The site on this target is hard to satisfy with one kind of chemistry. Its floor is a largely apolar sheet with exposed aromatic side chains, but its rim carries backbone groups, small polar side chains and acids that need hydrogen-bonding partners. A binder has to bury greasy surface in the middle and still meet the polar edge.

The target was a nitroreductase family deazaflavin-dependent oxidoreductase from a Chloroflexota bacterium, possibly one domain of it. Target sequence: MTPPRPVLRVLWSLHRVLRRATGGHIGTRRAHGDRLGTLFLHTVGRKSGQPRANGLFYLVDGSDLVVVASNAGAETEPAWWLNLRDRPEAEVEIGGERQPVRARAANAGEAARLWPRLDAGNPEFIAYRAKARRPITVVILERRRPLPVDI

The binder was a nanobody, numbered here sequentially along its chain rather than by an antibody scheme. Starting design: QVQLQESGGGLVQAGGSLRLSCAASGRIFSDSVFGWFRQAPGKEREFVAAIRWSGGRTKYVDSVKGRFTISRDNSKNTVYLEMNSLKPEDTAVYYCGANLYETDYFQYEEFYMYWGQGTQVTVSS

Backbone model:
């Protein structure tokens, strides 16, 4: 018997609380300098409309978060990046706390500056770019503060 | 609230075989990834194999390809590691890990949120 959807949402909420309480180091390392952290990126599936979540490495660049649409060097782009191109408003989860972001591709100057830092943090990115038969996109996640709605 | 319990470890002669089991209790999602990692004394925990719950896609570290097989049984909520042609270098504590979300980085232990207690595998020469 499948539980009703409200029960499933409560169970999901409790799961997030327990995960947060039981270990910050499990899949939730914070970035420091060129050392990569980990985050969960929450997007909406562009075809299904369903929520999706992906674990990714990230860097901090000023107030921005930087992730890589590498798909481990595969020839196809990762679904999460395609979701973001369709709907760039998303959320990231770091240390169990969600915050809104807006995604965009890095421009050429940003990518040139960021790739050495990304490669220092994970040298496998060099191999992924060599394996992929497409440019691998550096994605900027701009942190957003919700604006008050005018009444 | 996923709990993982490994079993099936033991002592075996080189060239022998073992089957490890990882029984999962709690909520499993179709996007969940399960992985086997191992840690020899004085060494860092290293990736062995991973499987996506839905679709059964697998990944292996090169040193075990052709010798080890990861699989899962949905009806038992269990992940298996079939280990054949065992070598003394395979001696380690084997850990089962789970990530409830999808990731491209399933070879990295940082993306696993839940872990079992480990099971010892000892391969004698």
């Amino acid at each position: 018997m499948t539980p009703p959807r409200p029960v499933l949402r409560v169970l999901w909420s409790l799961h997030r609380v327990l995960r947060r309480a039981t270990g910050g180091h499990i899949g939730t390392r914070r970035a420091h300098g060129d050392r990569l952290g980990t985050l969960f990126l929450h997007t909406v599936g562009r075809k299904s409309g369903q929520p999706r979540a992906n674990g990714l490495f990230y860097l901090v660049d000023g107030s921005d978060l930087v992730v890589v649409a590498s798909n481990a060097g595969a020839e196809t782009e990762p679904a999460w990046w395609l979701n973001l191109r369709d709907r760039p408003e998303a959320e990231v989860e770091i240390g169990g706390e969600r915050q809104p972001v807006r995604a965009r591709a890095a421009n050429a100057g940003e990518a040139a500056r960021l790739w050495p830092r990304l490669d220092a943090g994970n040298p496998e990115f060099i191999a992924y770019r060599a394996k992929a038969r497409r440019p691998i996109t550096v994605v900027i996640l701009e942190r957003r503060r919700p604006l008050p709605v005018d009444i | 609230q996923v709990q993982l319990q490994e079993s099936g470890g033991g002592l075996v002669q080189a060239g022998g075989s073992l089957r490890l089991s990882c029984a999962a209790s709690g909520r499993i999602f179709s996007d969940s990834v399960f992985g086997w990692f191992r840690q020899a004394p004085g060494k860092e925990r290293e990736f062995v194999a991973a499987i996506r719950w839905s679709g059964g896609r697998t990944k292996y570290v090169d040193s075990v390809k052709g010798r080890f097989t990861i699989s899962r049984d949905n009806s038992k909520n269990t992940v298996y590691l079939e280990m054949n042609s065992l070598k003394p270098e395979d001696t380690a504590v084997y850990y089962c890990g789970a990530n409830l979300y999808e990731t491209d980085y399933f070879q990295y232990e940082e993306f696993y949120m839940y872990w079992g207690q480990g099971t010892q595998v000892t391969v004698s020469s």

On the target, T38, F40, A53, G55, L56 and F57 lay in strands and formed the apolar floor, with F125 from a helix beside them. S70, N71, N122 and E124 supplied polar groups around it, and R29 and R52 added positive charge. The starting nanobody met this surface almost entirely with its long CDR3 loop. In the model, binder Y105 and F111 covered L56 and F57, Y101 and M113 reached F40, and E102 and T103 engaged the strand at G55. Structures and outcomes alike were computed; no effect described here has been tested in the laboratory.

Each variant was compared with the reference, meaning the best design up to that point.

### F29Y + Y105L

The first variant changed F29 in CDR1 to tyrosine and Y105 in CDR3 to leucine. By the model, it was far less likely to bind than the starting design. F29 had made no steady contact with the target, whereas Y105 had rested against target L56, F57 and F125. The model could not place the variant with confidence, so its new contacts cannot be read. Leucine is apolar but has no aromatic ring, which may have mattered beside two phenylalanines. Because the changes came together, the loss cannot be assigned to either one. The starting design remained the reference.

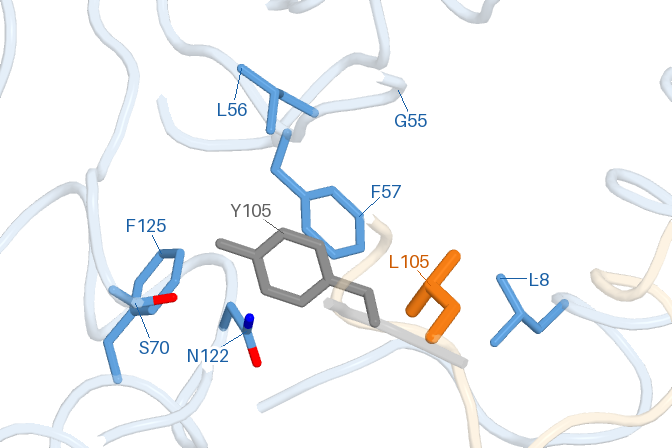
Close-up of Y105L with target residues including L56, F57 and F125; the old side chain is gray, the new one orange and the target blue. Only one of the repeated predictions is pictured each time, with dashes for its possible hydrogen bonds; the description keeps to bonds found in a majority of the models.

### F29N + D104E

Here F29 became asparagine and D104, in CDR3, became glutamate. The model rated this variant more likely to bind, and both changes were carried forward into a new reference. Residue 29 touched nothing steadily before or after. D104 had only brushed the target near G55, N71, A72, P78 and W80. E104 formed hydrogen bonds to the backbone of S70 and N71 and to the side chains of S70 and W80, and it lay against N71. Glutamate keeps the negative charge of aspartate on a longer side chain, which probably helped it reach these partners. The binding pose also shifted: E44 gained a hydrogen bond to target S13, R45 came near the like-charged R20, and E110 lost its contact with R29. The gain therefore belongs to the pair, although only position 104 showed new contacts of its own.

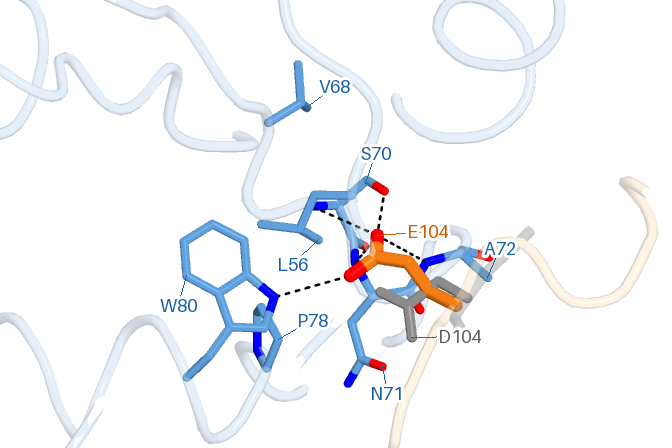
Close-up of D104E with target residues including S70, N71 and W80.

### Y101I

This variant replaced the CDR3 tyrosine Y101 with isoleucine. It was about as likely to bind as the reference, by the model, and was not carried forward. Y101 had rested against target F40; I101 kept that contact and added A53 and N54, while the distant hydrogen bond from E44 to S13 disappeared. Both side chains offer apolar surface, which is probably what F40 asks for here. The wider contact brought no predicted benefit.

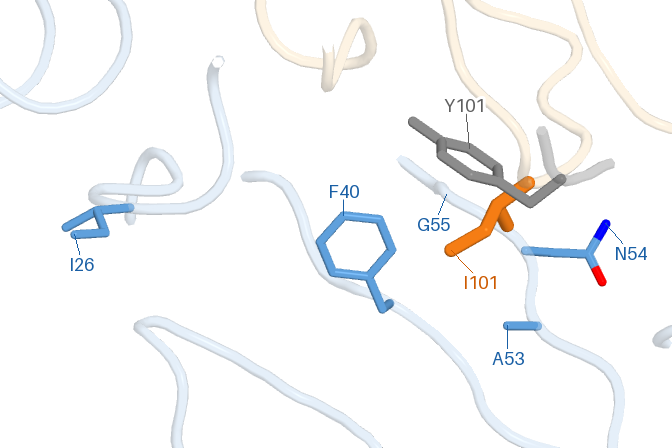
Close-up of Y101I with target residues including F40, A53 and N54.

### Y112F

Y112, near the end of CDR3, was changed to phenylalanine, which removes one hydroxyl group and keeps the ring. The model saw no real difference in the likelihood of binding, and the reference stood. Neither side chain made a steady contact with the target, so the hydroxyl was probably not doing anything important at the interface. The E44 hydrogen bond to S13 was again lost, again without a visible penalty.

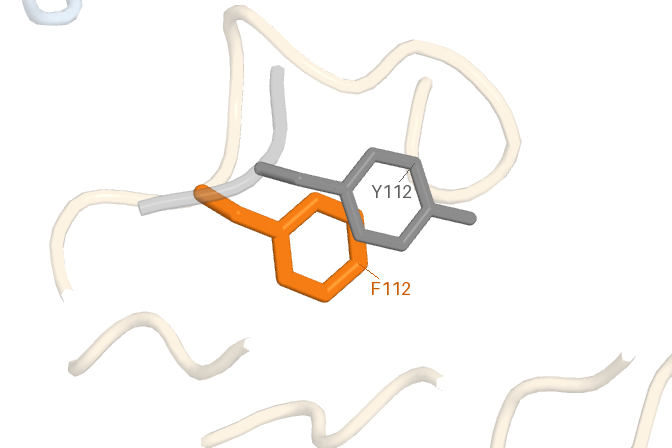
Close-up of Y112F, with no target residue near enough to be drawn.

### F111V + Y112W

Two neighbors in CDR3 changed together: F111 to valine and Y112 to tryptophan. The variant was far less likely to bind, by the model, and neither change was kept. F111 had been one of the most deeply engaged residues in the reference, lying against target I26, T38, G55, L56 and F57. Y112 had no steady contact. No reliable placement was obtained for the variant. Valine is much smaller than phenylalanine and may have left the apolar floor poorly covered, but the added bulk of tryptophan was not tested separately and could also have contributed.

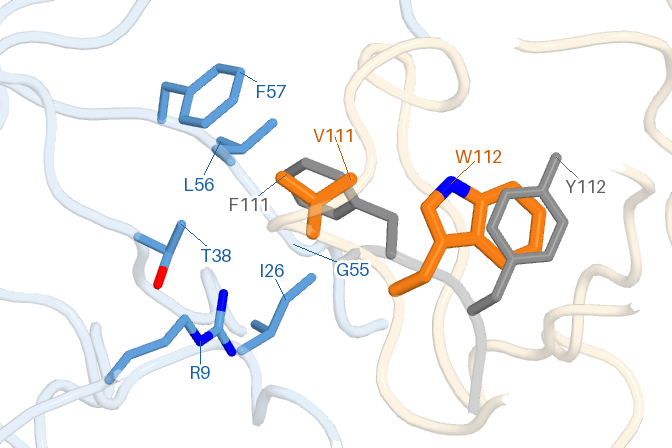
Close-up of F111V + Y112W with target residues including I26, T38, L56 and F57.

### Y105P

Y105 was changed again, this time alone and to proline. Its predicted chance of binding fell far below that of the reference, which stayed in place. The tyrosine had covered target L56, F57 and F125, and the model found no dependable pose once it was gone. Proline has no aromatic ring to offer these residues, a likely part of the reason. With no other change present, this result ties the large loss directly to position 105.

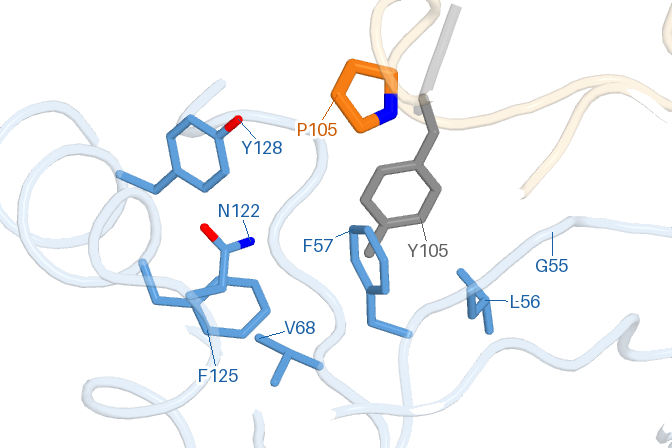
Close-up of Y105P with target residues including L56, F57 and F125.

### E102T + Y112N

This variant paired E102 to threonine with Y112 to asparagine, both in CDR3. By the model it was far less likely to bind, so the reference was unchanged. The side chain of E102 had formed a hydrogen bond to target N54, while its backbone bonded to the backbone of G55. Y112 had made no steady contact. The variant could not be placed confidently. Threonine is shorter than glutamate and carries no charge, so it may have failed to replace the bond to N54. The share owed to Y112N is unknown.

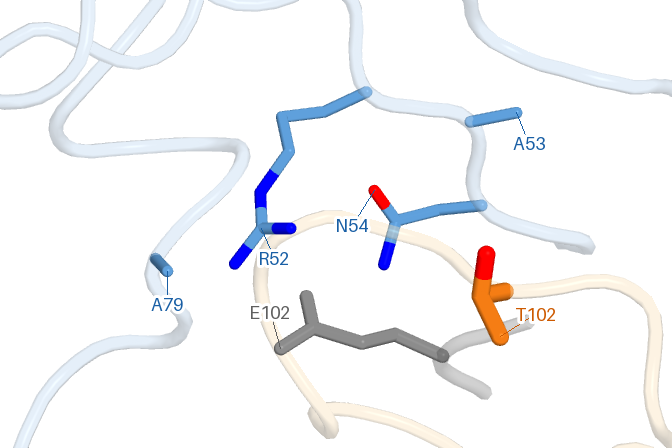
Close-up of E102T, laid onto the earlier design's pose, with target residues including R52 and N54.

### Y108H

The CDR3 tyrosine Y108 became histidine. This variant was more likely to bind, by the model, and H108 entered the reference. Y108 had lain against target F57 and formed a hydrogen bond to N122. H108 kept the contact with F57 but exchanged N122 for E124. Histidine is aromatic and can also carry a positive charge, a combination that plausibly suits a phenylalanine next to an acid. The pose moved as well: E110 regained its contact with R29, and E44 lost its hydrogen bond to S13.

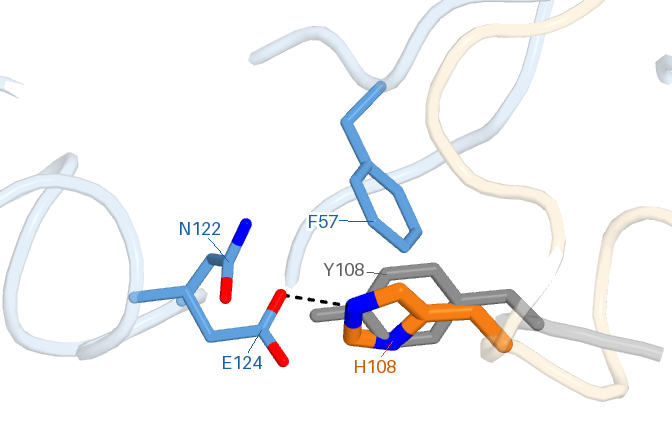
Close-up of Y108H with target residues F57, N122 and E124.

### F111M

F111 was changed to methionine, this time with nothing else altered. The result was a variant neither more nor less likely to bind, to the model's eye, and the reference kept its phenylalanine. Despite a shift in pose, M111 touched the same target residues as before: I26, T38, G55, L56 and F57. Methionine is long and apolar, so it could probably cover the same floor without a ring.

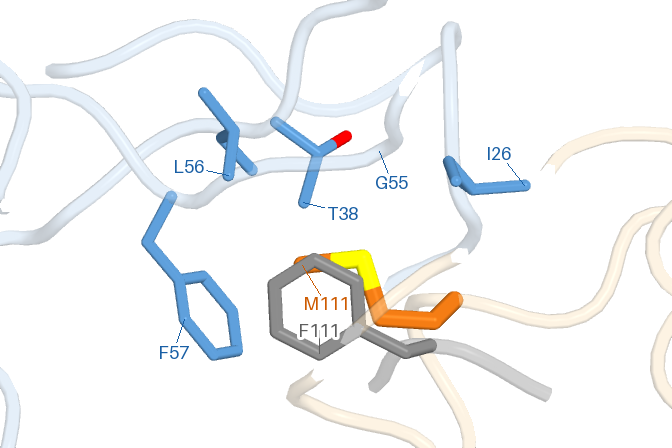
Close-up of F111M with target residues I26, T38, G55, L56 and F57.

### F111M + M113Q

The same methionine at 111 was then combined with glutamine in place of M113. The model judged this pair more likely to bind, and both changes were carried forward. M111 stayed on T38, G55, L56 and F57 but left I26. At 113, contact moved from I26 to F40. Elsewhere, Y101 reached H42 and Y105 gained a hydrogen bond to S70. Since F111M alone had made no difference against the same reference, the gain required M113Q, either by itself or in partnership with M111. M113Q was never tried alone, and the contacts do not settle which it was.

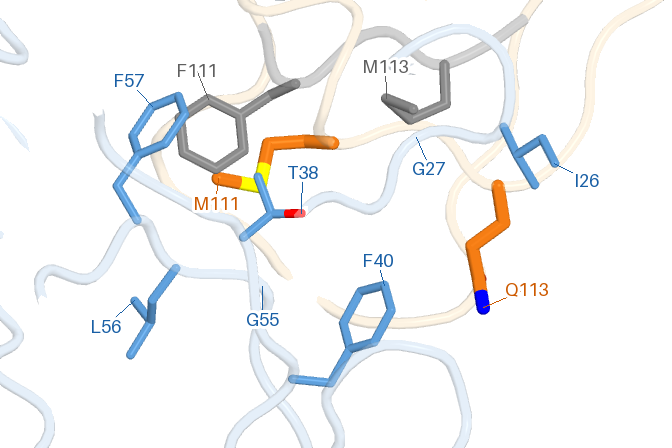
Close-up of F111M + M113Q with target residues including I26, F40, L56 and F57.

### G55D

This change was in the binder's own G55, in CDR2, not the target residue of the same number. Aspartate there left the variant about as likely to bind as the reference, by the model, and it was not adopted. Neither glycine nor aspartate made a steady contact with the target. The added charge probably sat too far from the interface to matter.

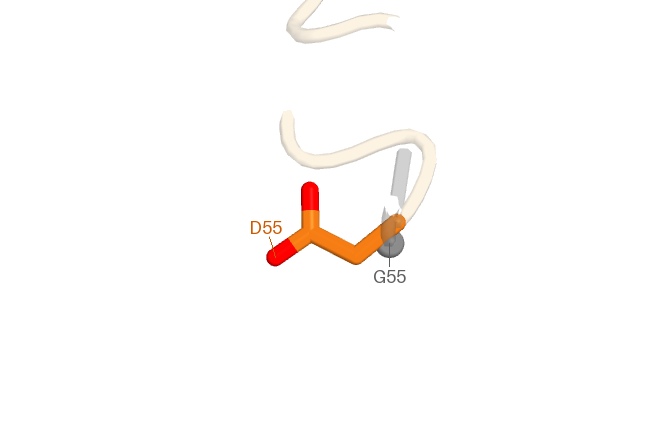
Close-up of G55D in the binder, with no target residue near enough to be drawn.

### Y112S

Y112 was changed to serine, alone. The variant was less likely to bind, by the model, and the tyrosine was retained. In this reference Y112 lay lightly near target I26 and G27; S112 made no steady contact at all. Serine is small and polar, so the loss of the aromatic ring is a plausible cause, in keeping with the neutral result for phenylalanine. Contacts this slight do not fully explain the drop.

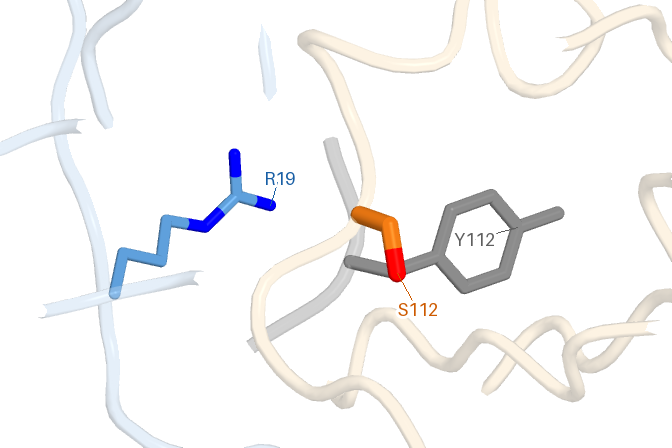
Close-up of Y112S with target residue R19.

### Y105A

At position 105, alanine now replaced tyrosine. The model predicted a variant less likely to bind, and the reference held. Y105 had touched target L56, F57 and F125 and formed a hydrogen bond to S70; A105 kept only F57. The pose shifted and Q107 came to rest against E124, which evidently did not compensate. Alanine is too small to cover what the tyrosine ring had covered, and it cannot make the side-chain hydrogen bond.

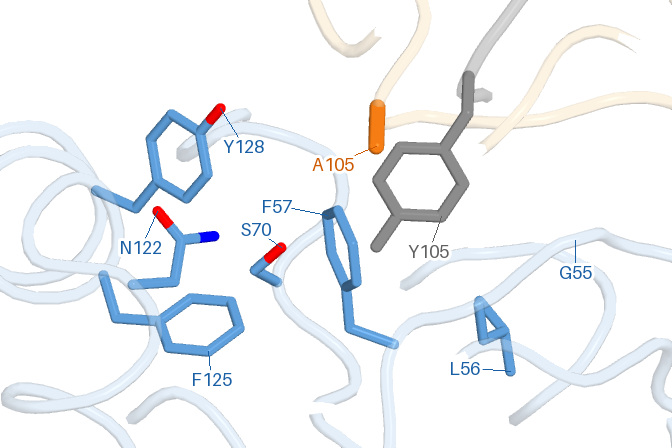
Close-up of Y105A with target residues including L56, F57, S70 and F125.

### N99S

N99, at the start of CDR3, became serine. By the model this variant was more likely to bind, and S99 joined the reference. Residue 99 itself changed little, staying only lightly in touch with target F40 in both designs. The pose shifted, however, and the neighboring L100 came to rest against F40. That extra apolar contact may account for the gain, though the serine's own contacts do not explain it.

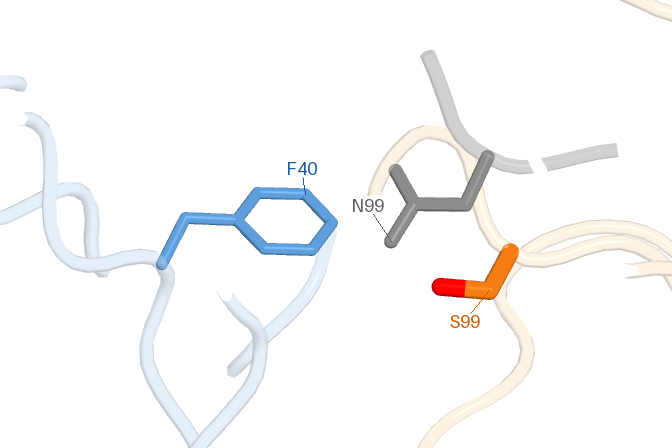
Close-up of N99S with target residue F40.

### Y105P, in the newer reference

Proline was tried once more at 105, now in a background carrying the later changes. The variant was again far less likely to bind, by the model, and was not kept. This time a pose could be read: P105 touched only F57, losing L56, F125 and the hydrogen bond to S70. L100 left F40, and T103 lost both its hydrogen bond to the G55 backbone and its contact with that residue. New hydrogen bonds, from the backbone of E104 to that of G55 and from Q107 to Y128, did not make up for this. As before, proline could not replace the aromatic ring.

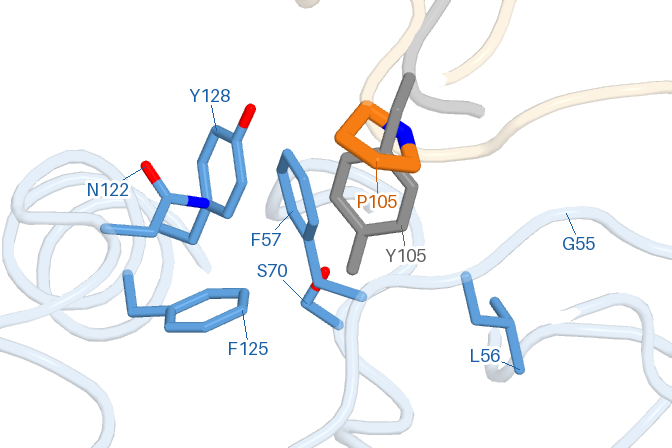
Close-up of Y105P in the newer reference with target residues including L56, F57, S70 and F125.

### The best design and what the site wants

The best design overall was the N99S variant, which carried F29N, D104E, Y108H, F111M, M113Q and N99S. By the model it was far more likely to bind than the starting design. Final design: QVQLQESGGGLVQAGGSLRLSCAASGRINSDSVFGWFRQAPGKEREFVAAIRWSGGRTKYVDSVKGRFTISRDNSKNTVYLEMNSLKPEDTAVYYCGASLYETEYFQHEEMYQYWGQGTQVTVSS

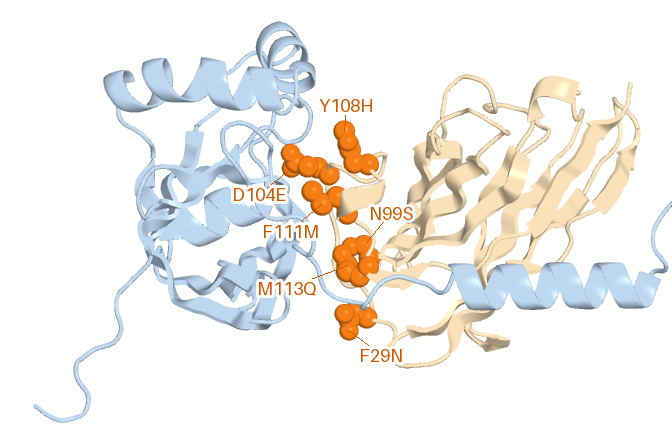
The whole final complex, with the target pale blue, the binder pale orange and the side chains that differ from the start shown as orange spheres.

The predictions favor a CDR3 that covers the apolar floor and satisfies the polar rim. Position 105 is the clearest requirement. It should stay tyrosine, set against L56, F57 and F125; proline and alanine each lost ground alone, and leucine did so alongside another change. Position 111 wants a long or large apolar side chain, with phenylalanine and methionine equivalent when compared directly. Valine is best avoided there, though it was tested only with Y112W.

At the rim, glutamate at 104 suits S70 and N71, with the caution that it arrived together with F29N. Histidine at 108 suits F57 and E124. Glutamate at 102 is worth keeping near N54 and G55, although its replacement was never isolated. Around F40, position 101 accepts tyrosine or isoleucine, serine is favored at 99, and glutamine at 113 is favored in combination with M111. Position 112 should keep an aromatic ring of modest size, tyrosine or phenylalanine, and avoid serine. Binder position 55 offered little leverage.